User: How does this minibinder sit on its target, a putative restriction endonuclease domain-containing protein from the PVC group?

Target: MSALPSSPLVSVEEYLAGEAVAEQKHEYVGGMIYMMAGGRNRHHRIATNAVATLHAGLRGQRCAAFNSDTKVRVRSTPKTRFYYPDAMVVCEPNPEDDVFQDQPVVIVEVLSESTRRVDEGEKRDAYLTIPSLRVLLLVEPERPRVSVDRRGSDGGFERSWREGEDAVVALPELGSELPLRELYAA

Starting design: METVKVPALMKENGKVEYQPVTVALDPKNADKEGDKITYRSNGIVVRLDKDGKPIASSVIEAEQ

Computed backbone of the complex, before any changes:
Amino acid sequence: MSALPSSPLVSVEEYLAGEAVAEQKHEYVGGMIYMMAGGRNRHHRIATNAVATLHAGLRGQRCAAFNSDTKVRVRSTPKTRFYYPDAMVVCEPNPEDDVFQDQPVVIVEVLSESTRRVDEGEKRDAYLTIPSLRVLLLVEPERPRVSVDRRGSDGGFERSWREGEDAVVALPELGSELPLRELYAA
Amino acid sequence: METVKVPALMKENGKVEYQPVTVALDPKNADKEGDKITYRSNGIVVRLDKDGKPIASSVIEAEQ
């Protein structure tokens, strides 16, 4: 009776190698690979609008917006994690040949109705540990409502909400803004 | 016995790639944590949600 591998956990190197050739994206949390559910067109449209609006507001600046195909690496938590946020802004990007970003300033996640919604607390908490992060936006897909976690002068995050098509999420951290009308545009 | 098919990383000769793996859902190899269940079978760990859907897996190392 031989011992099974003492840890069947996936290393970061194995995860990245596997993701490089994978047909579908996977999230990674401390040695386990998580399958990502597909999204509805509404989810994808909102995510696209978020990227497009952030990108337009960053024109001429060194910060860049990235879509849901860019991984964020979270090393600030006890276990390393990789996620694919629906949009993110990075002002000190990793080298162009890297396959992930370490220093997001803004992250946008469009919520889903899958079982991952139950785990959203863990993902949110992990994002809020990232030292570079200034703003986390959780976007409801079914109605114009956005949860805003914003880093204050004391380094802690404060949560607020914006609701309705005429509401605007100010992004003074980027000299920009994200109007909900743009985010939810058909 | 019930089974579930999950994508898992297969590690062989320094090369890794996802392959479908069938995992037996033997209650003797199950650990329950809240509303999630973890099975260990065929050198792989698989996690299921409360509805029995596979949500996470580990790596399988091919024998030398």

Advisor: The structures and binding outcomes here are computer predictions, not measurements. Binder Ile55 and Ser57 pair backbone to backbone with target Met35 and Ile33, joining two strands edge to edge. Binder Tyr18 nestles against target Gly18, Ala22, His26 and Ile33, while binder Leu9 and Lys11 meet target Glu14. This design is our first template, the one to mutate and compare against.

User: What does V59R do?

Advisor: Binder Val59 only grazes target Leu9 and Val10. The design is predicted to bind far better and becomes the template. In a shifted pose, Arg59 hydrogen-bonds to the target backbone at Pro8 and Leu9, rests against Val10 and forms a salt bridge with Glu14. Its reach and positive charge probably both help.

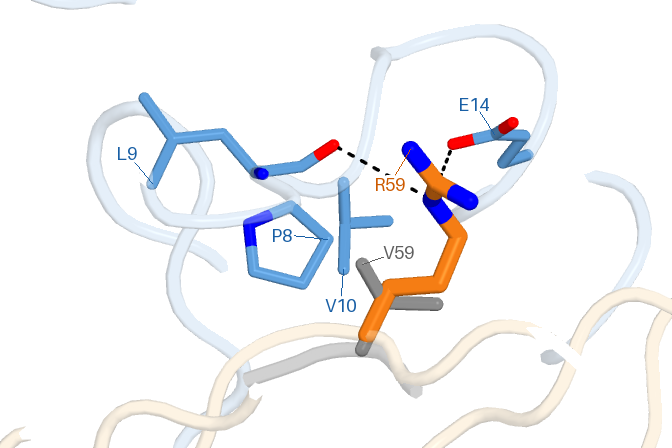
V59R, with the old side chain gray, the new one orange, and target Pro8, Leu9, Val10 and Glu14 blue. Dashes in these pictures mark polar contacts in a single prediction; some don't hold up in repeat predictions, and the text doesn't count them.

User: And D31T?

Advisor: Binder Asp31 has no lasting target contact. Predicted binding is about the same, so the template stays. Threonine finds no steady partner either, which may explain the tolerance.

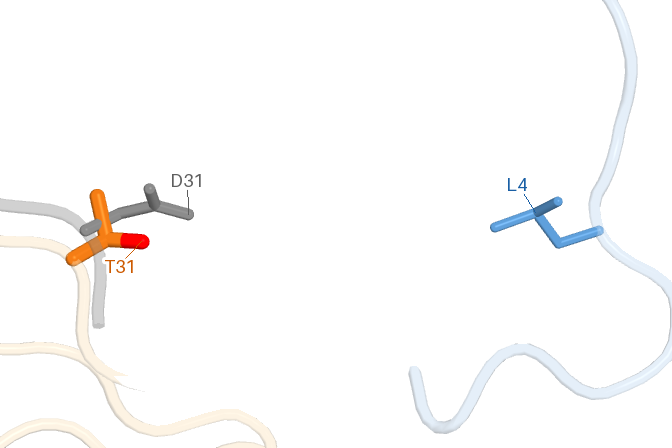
D31T, with target Leu4.

User: What about I55V?

Advisor: Binder Ile55 pairs with the backbone of target Met35. This mutation is expected to reduce affinity. Valine keeps that hydrogen bond, so the contacts don't explain the loss.

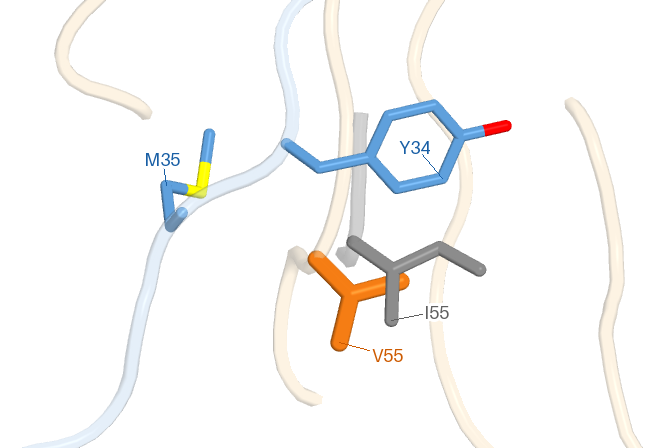
I55V beside target Tyr34 and Met35.

User: How does I55M+R59W fare?

Advisor: Binder Ile55 holds the target strand, and binder Arg59 bridges to target Glu14. The design is predicted to bind far worse and cannot be placed reliably. Losing the charge may matter, but the pair doesn't isolate that effect.

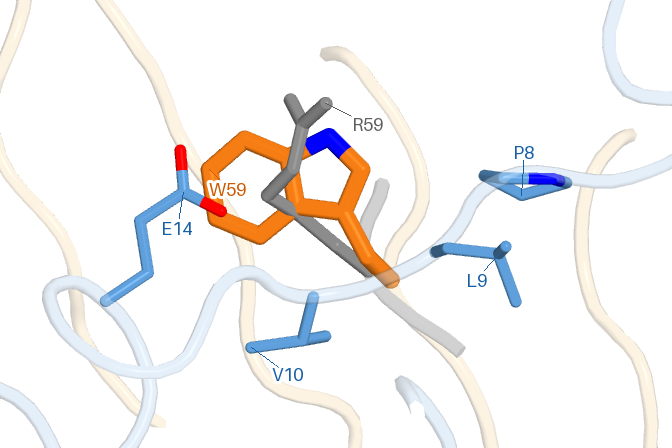
R59W among target Pro8, Leu9, Val10 and Glu14.

User: What happens with L9F+I55V?

Advisor: Binder Leu9 lies against target Val10 and Glu14, while binder Ile55 bonds to target Met35. A large drop in affinity is expected, and the binding geometry is uncertain. Since I55V alone costs less, phenylalanine probably adds harm, perhaps by crowding the target helix.

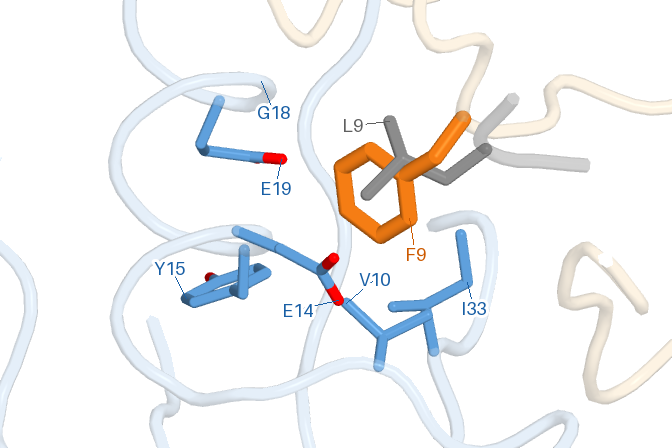
L9F near target Val10, Glu14, Gly18 and Ile33.

User: And S58D?

Advisor: Binder Ser58 touches target Pro8. With aspartate, predicted binding is far worse. No dependable pose emerges, though a charge may be costly to bury in this largely nonpolar spot.

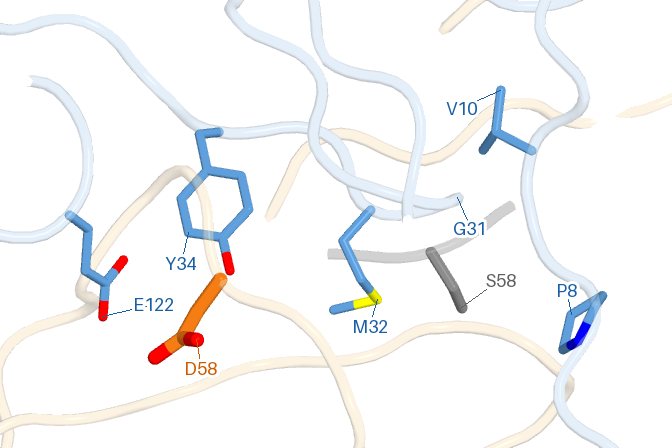
S58D laid onto the template's pose, near target Pro8, Val10, Met32 and Glu122.

User: What does V16K do?

Advisor: Binder Val16 leans on target Glu14 and Ala17. The mutation is expected to reduce affinity sharply. Its contacts are unresolved, but lysine may fit the helix surface less well than compact valine, despite the nearby acid.

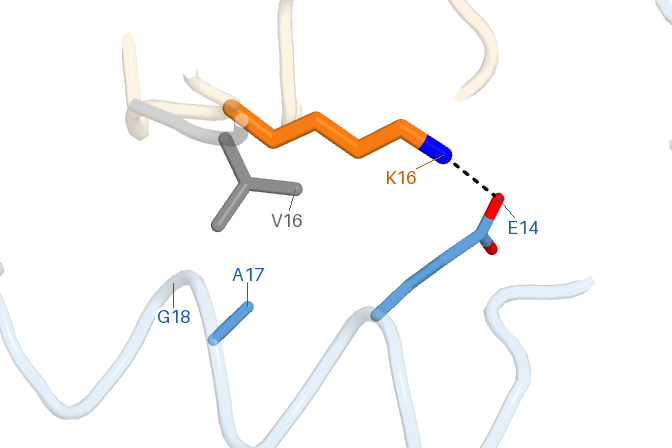
V16K facing target Glu14, Ala17 and Gly18.

User: What about R59W alone?

Advisor: Binder Arg59 engages the target's Pro8 to Val10 loop and Glu14. This design is predicted to bind far worse. Tryptophan merely brushes target Pro8 and Val10, and the salt bridge goes, as does one between binder Asp35 and target Arg117. Bulk apparently cannot replace arginine's polar contacts.

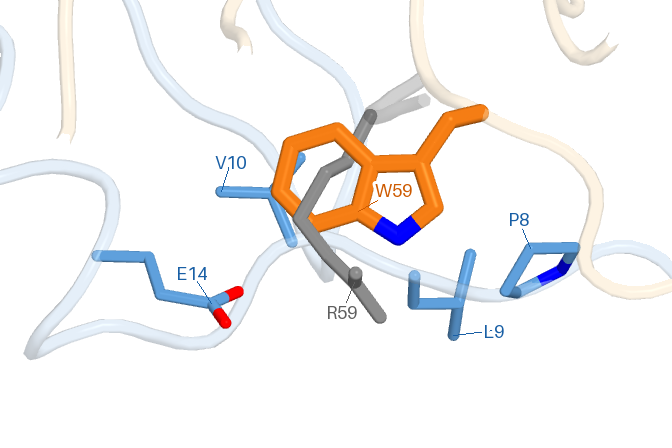
R59W with target Pro8, Leu9, Val10 and Glu14.

User: How does V16A+Y18W fare?

Advisor: Binder Val16 covers target Glu14 and Ala17, and binder Tyr18 hydrogen-bonds to target Glu19 and His26. Much weaker binding is predicted, without a trustworthy placement. Reduced packing, the missing hydroxyl or the larger ring could each contribute.

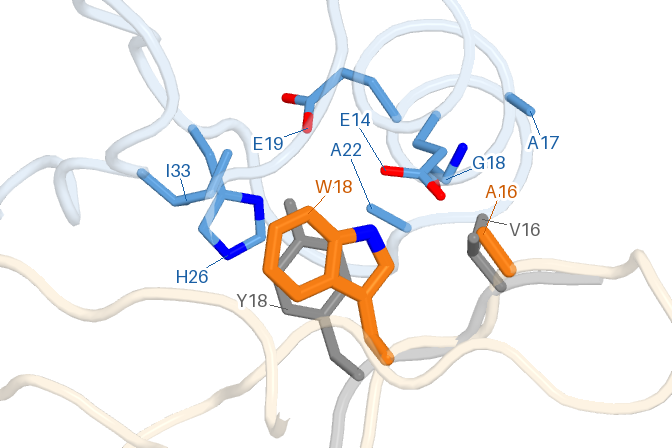
V16A+Y18W near target Glu14, Ala17, Glu19 and His26.

User: And S57I?

Advisor: Binder Ser57 pairs with the backbone of target Ile33. The design is predicted to bind worse. Isoleucine keeps that pairing and adds contact with target Met35, but binder Lys11 loses target Glu14 and binder Leu9 loses target Val10. Those losses may outweigh the gains along the strand.

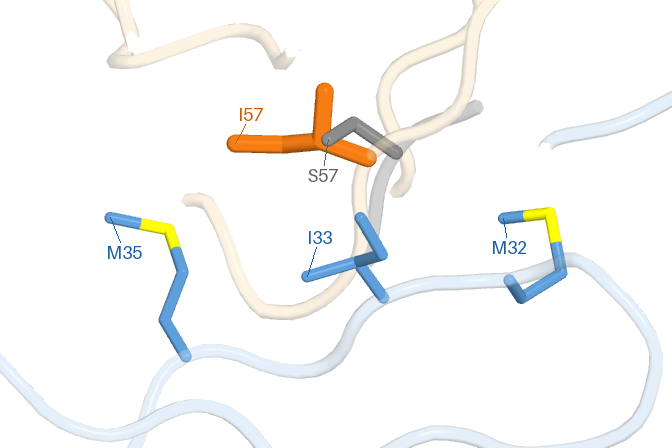
S57I beside target Met32, Ile33 and Met35.

User: What happens with I55W+A56V+S57F?

Advisor: These binder positions run along target Met35, Tyr34 and Ile33. Affinity is expected to fall steeply, and no clear arrangement emerges. Enlarging all three side chains may obstruct strand pairing.

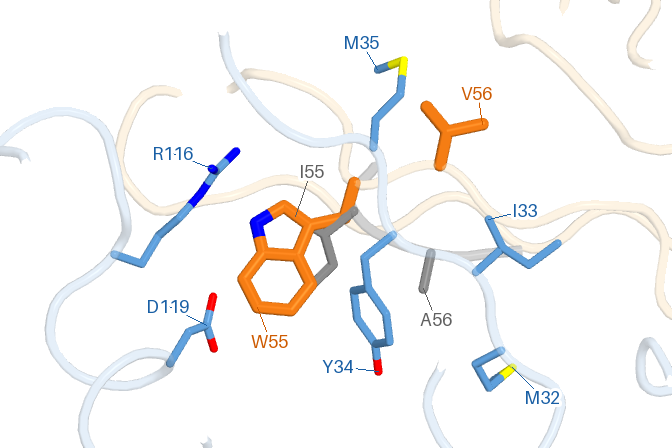
I55W+A56V near target Met32, Ile33, Tyr34 and Met35.

User: What does R59Q do?

Advisor: Binder Arg59 links the target's loop and Glu14. Glutamine is predicted to make binding far worse. It only skims the loop and cannot form the salt bridge, suggesting that polarity without arginine's charge and length is insufficient.

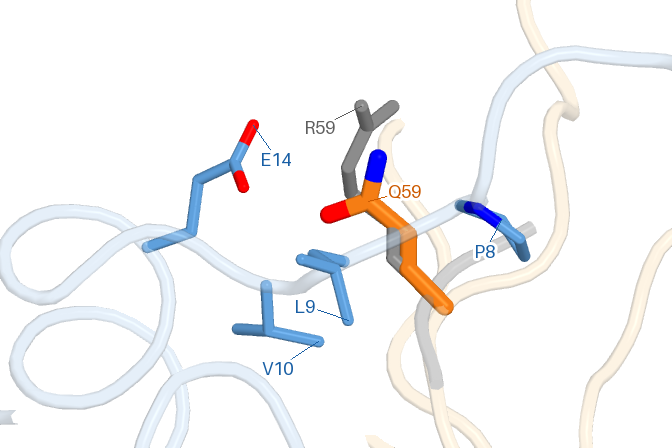
R59Q among target Pro8, Leu9, Val10 and Glu14.

User: And V16W+P54Y+S57I?

Advisor: Binder Val16 meets target Glu14 and Ala17, binder Pro54 grazes target Met35, and binder Ser57 pairs with target Ile33. Together the mutations are expected to reduce affinity greatly. Trp16 and Ile57 keep those partners and Tyr54 settles against Met35, but the pose shifts and binder Pro7, Leu9 and Lys11 each lose some packing. The added bulk may displace their strand.

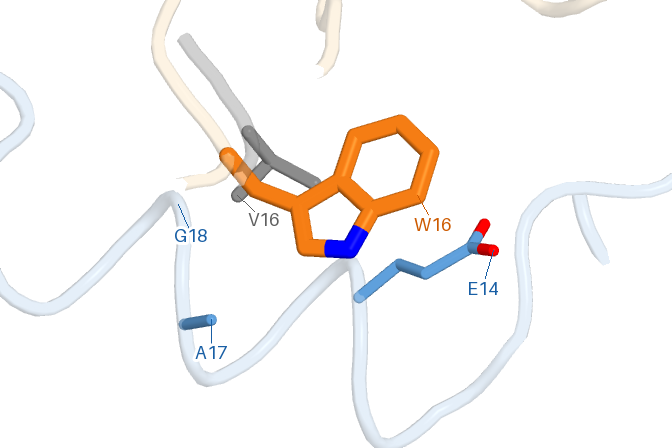
V16W facing target Glu14, Ala17 and Gly18.

User: What about K11L+K28S+I60Y?

Advisor: Binder Lys11 forms a salt bridge with target Glu14, while binder Lys28 and Ile60 have no steady target partners. The design is predicted to bind better and becomes the template. None of the new residues holds the target steadily. Binder Val16 gains target Gly18, but other interactions disappear, leaving the improvement unexplained.

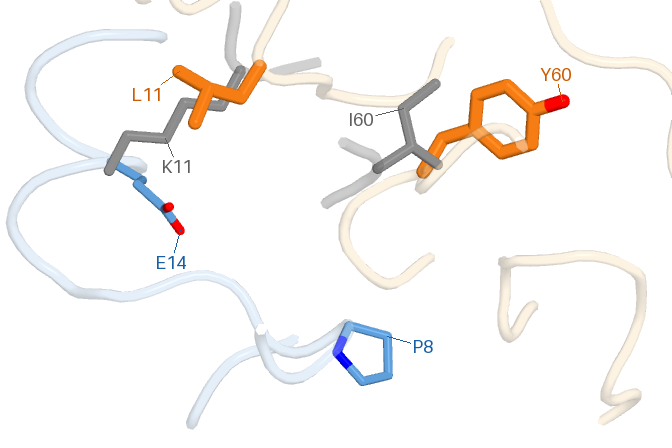
K11L+I60Y, with target Pro8 and Glu14.

User: How does R47I+R59Q fare?

Advisor: Binder Arg47 hydrogen-bonds to target Tyr34, and binder Arg59 now engages target Ser7, Pro8 and Glu14. Lower affinity is expected. Ile47 touches target Met32, while Gln59 makes only glancing contact. Given its effect alone, R59Q is the likelier cause.

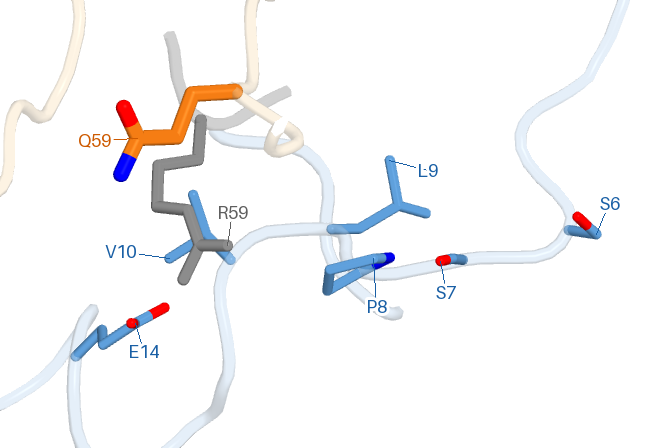
R59Q near target Ser7, Pro8 and Glu14.

User: And Y18Q+S58F?

Advisor: Binder Tyr18 sits against target Gly18, Ala22 and His26, and binder Ser58 against target Pro8. This design is predicted to bind far worse, with its position uncertain. Removing one ring may sacrifice packing, while adding the other may crowd the paired strands.

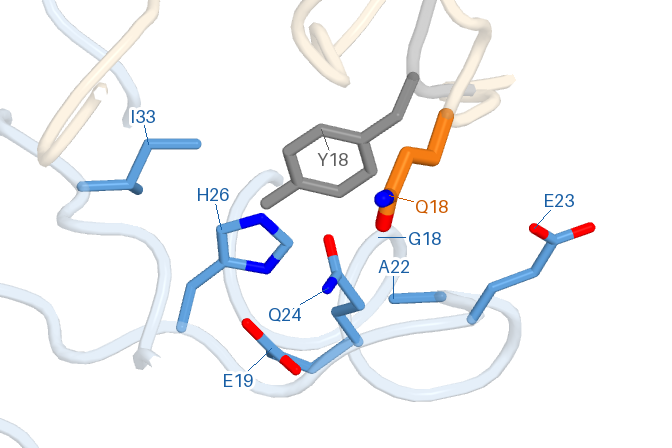
Y18Q among target Gly18, Glu19, Ala22 and His26.

User: What happens with L11K+R47M?

Advisor: Binder Leu11 has no stable target contact, and binder Arg47 bonds to target Tyr34. The pair is expected to enhance affinity, making this the template. As the pose shifts, Lys11 regains its salt bridge with target Glu14, and Met47 lies across target Met32 and Tyr34. Charge pairing and nonpolar packing may both help, though neither is isolated.

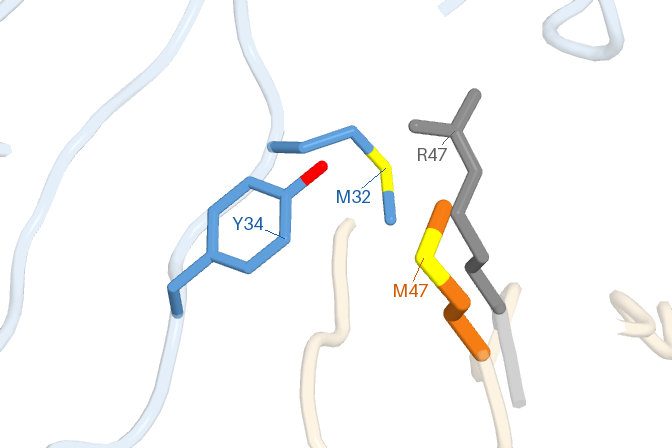
R47M beside target Met32 and Tyr34.

User: What does Y60I do?

Advisor: Binder Tyr60 now rests on target Pro5. Predicted affinity is essentially unchanged, so the template stays. Isoleucine only brushes target Ser6 through Leu9, suggesting that the ring's contact adds little.

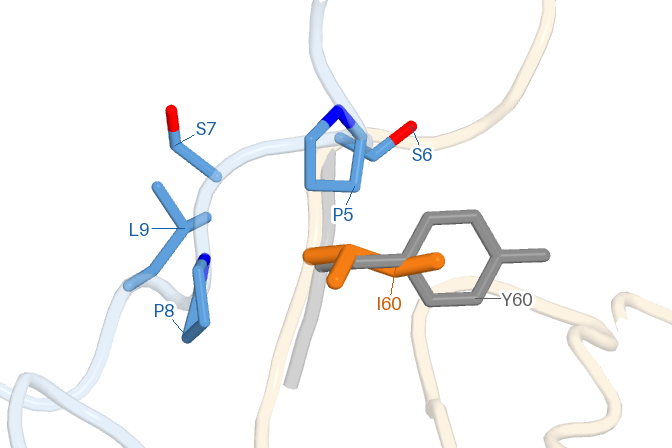
Y60I along target Pro5 through Leu9.

User: Which design comes out best?

Advisor: The one carrying K28S+R47M+V59R+I60Y, which is predicted to bind far better than the start.

Its sequence: METVKVPALMKENGKVEYQPVTVALDPSNADKEGDKITYRSNGIVVMLDKDGKPIASSRYEAEQ

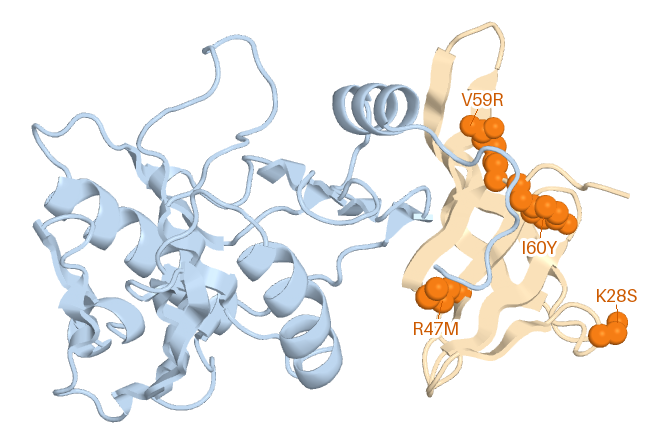
The whole final complex, with the target pale blue, the binder pale orange and side chains that differ from the start as orange spheres.

User: What does this target want from a binder?

Advisor: The predictions favor a binder strand paired with target Ile33 to Met35, with isoleucine at 55 and small side chains at 56 to 58. They most clearly favor binder Arg59, whose long, positive side chain reaches target Glu14. Binder Lys11 can share that partner, though it appears dispensable.

Along the target helix, they favor modest nonpolar residues at binder Leu9 and Val16, plus Tyr18, which combines ring packing with hydrogen bonds to target Glu19 and His26. A flexible nonpolar residue such as binder Met47 seems to suit target Met32 and Tyr34.

They disfavor replacing binder Arg59, or introducing lysine at 16, valine at 55, isoleucine at 57 or aspartate at 58. Large aromatics at binder 9, 16 and 54 to 58, and substitutions of Tyr18, also look unfavorable, although that evidence comes only from combined mutations.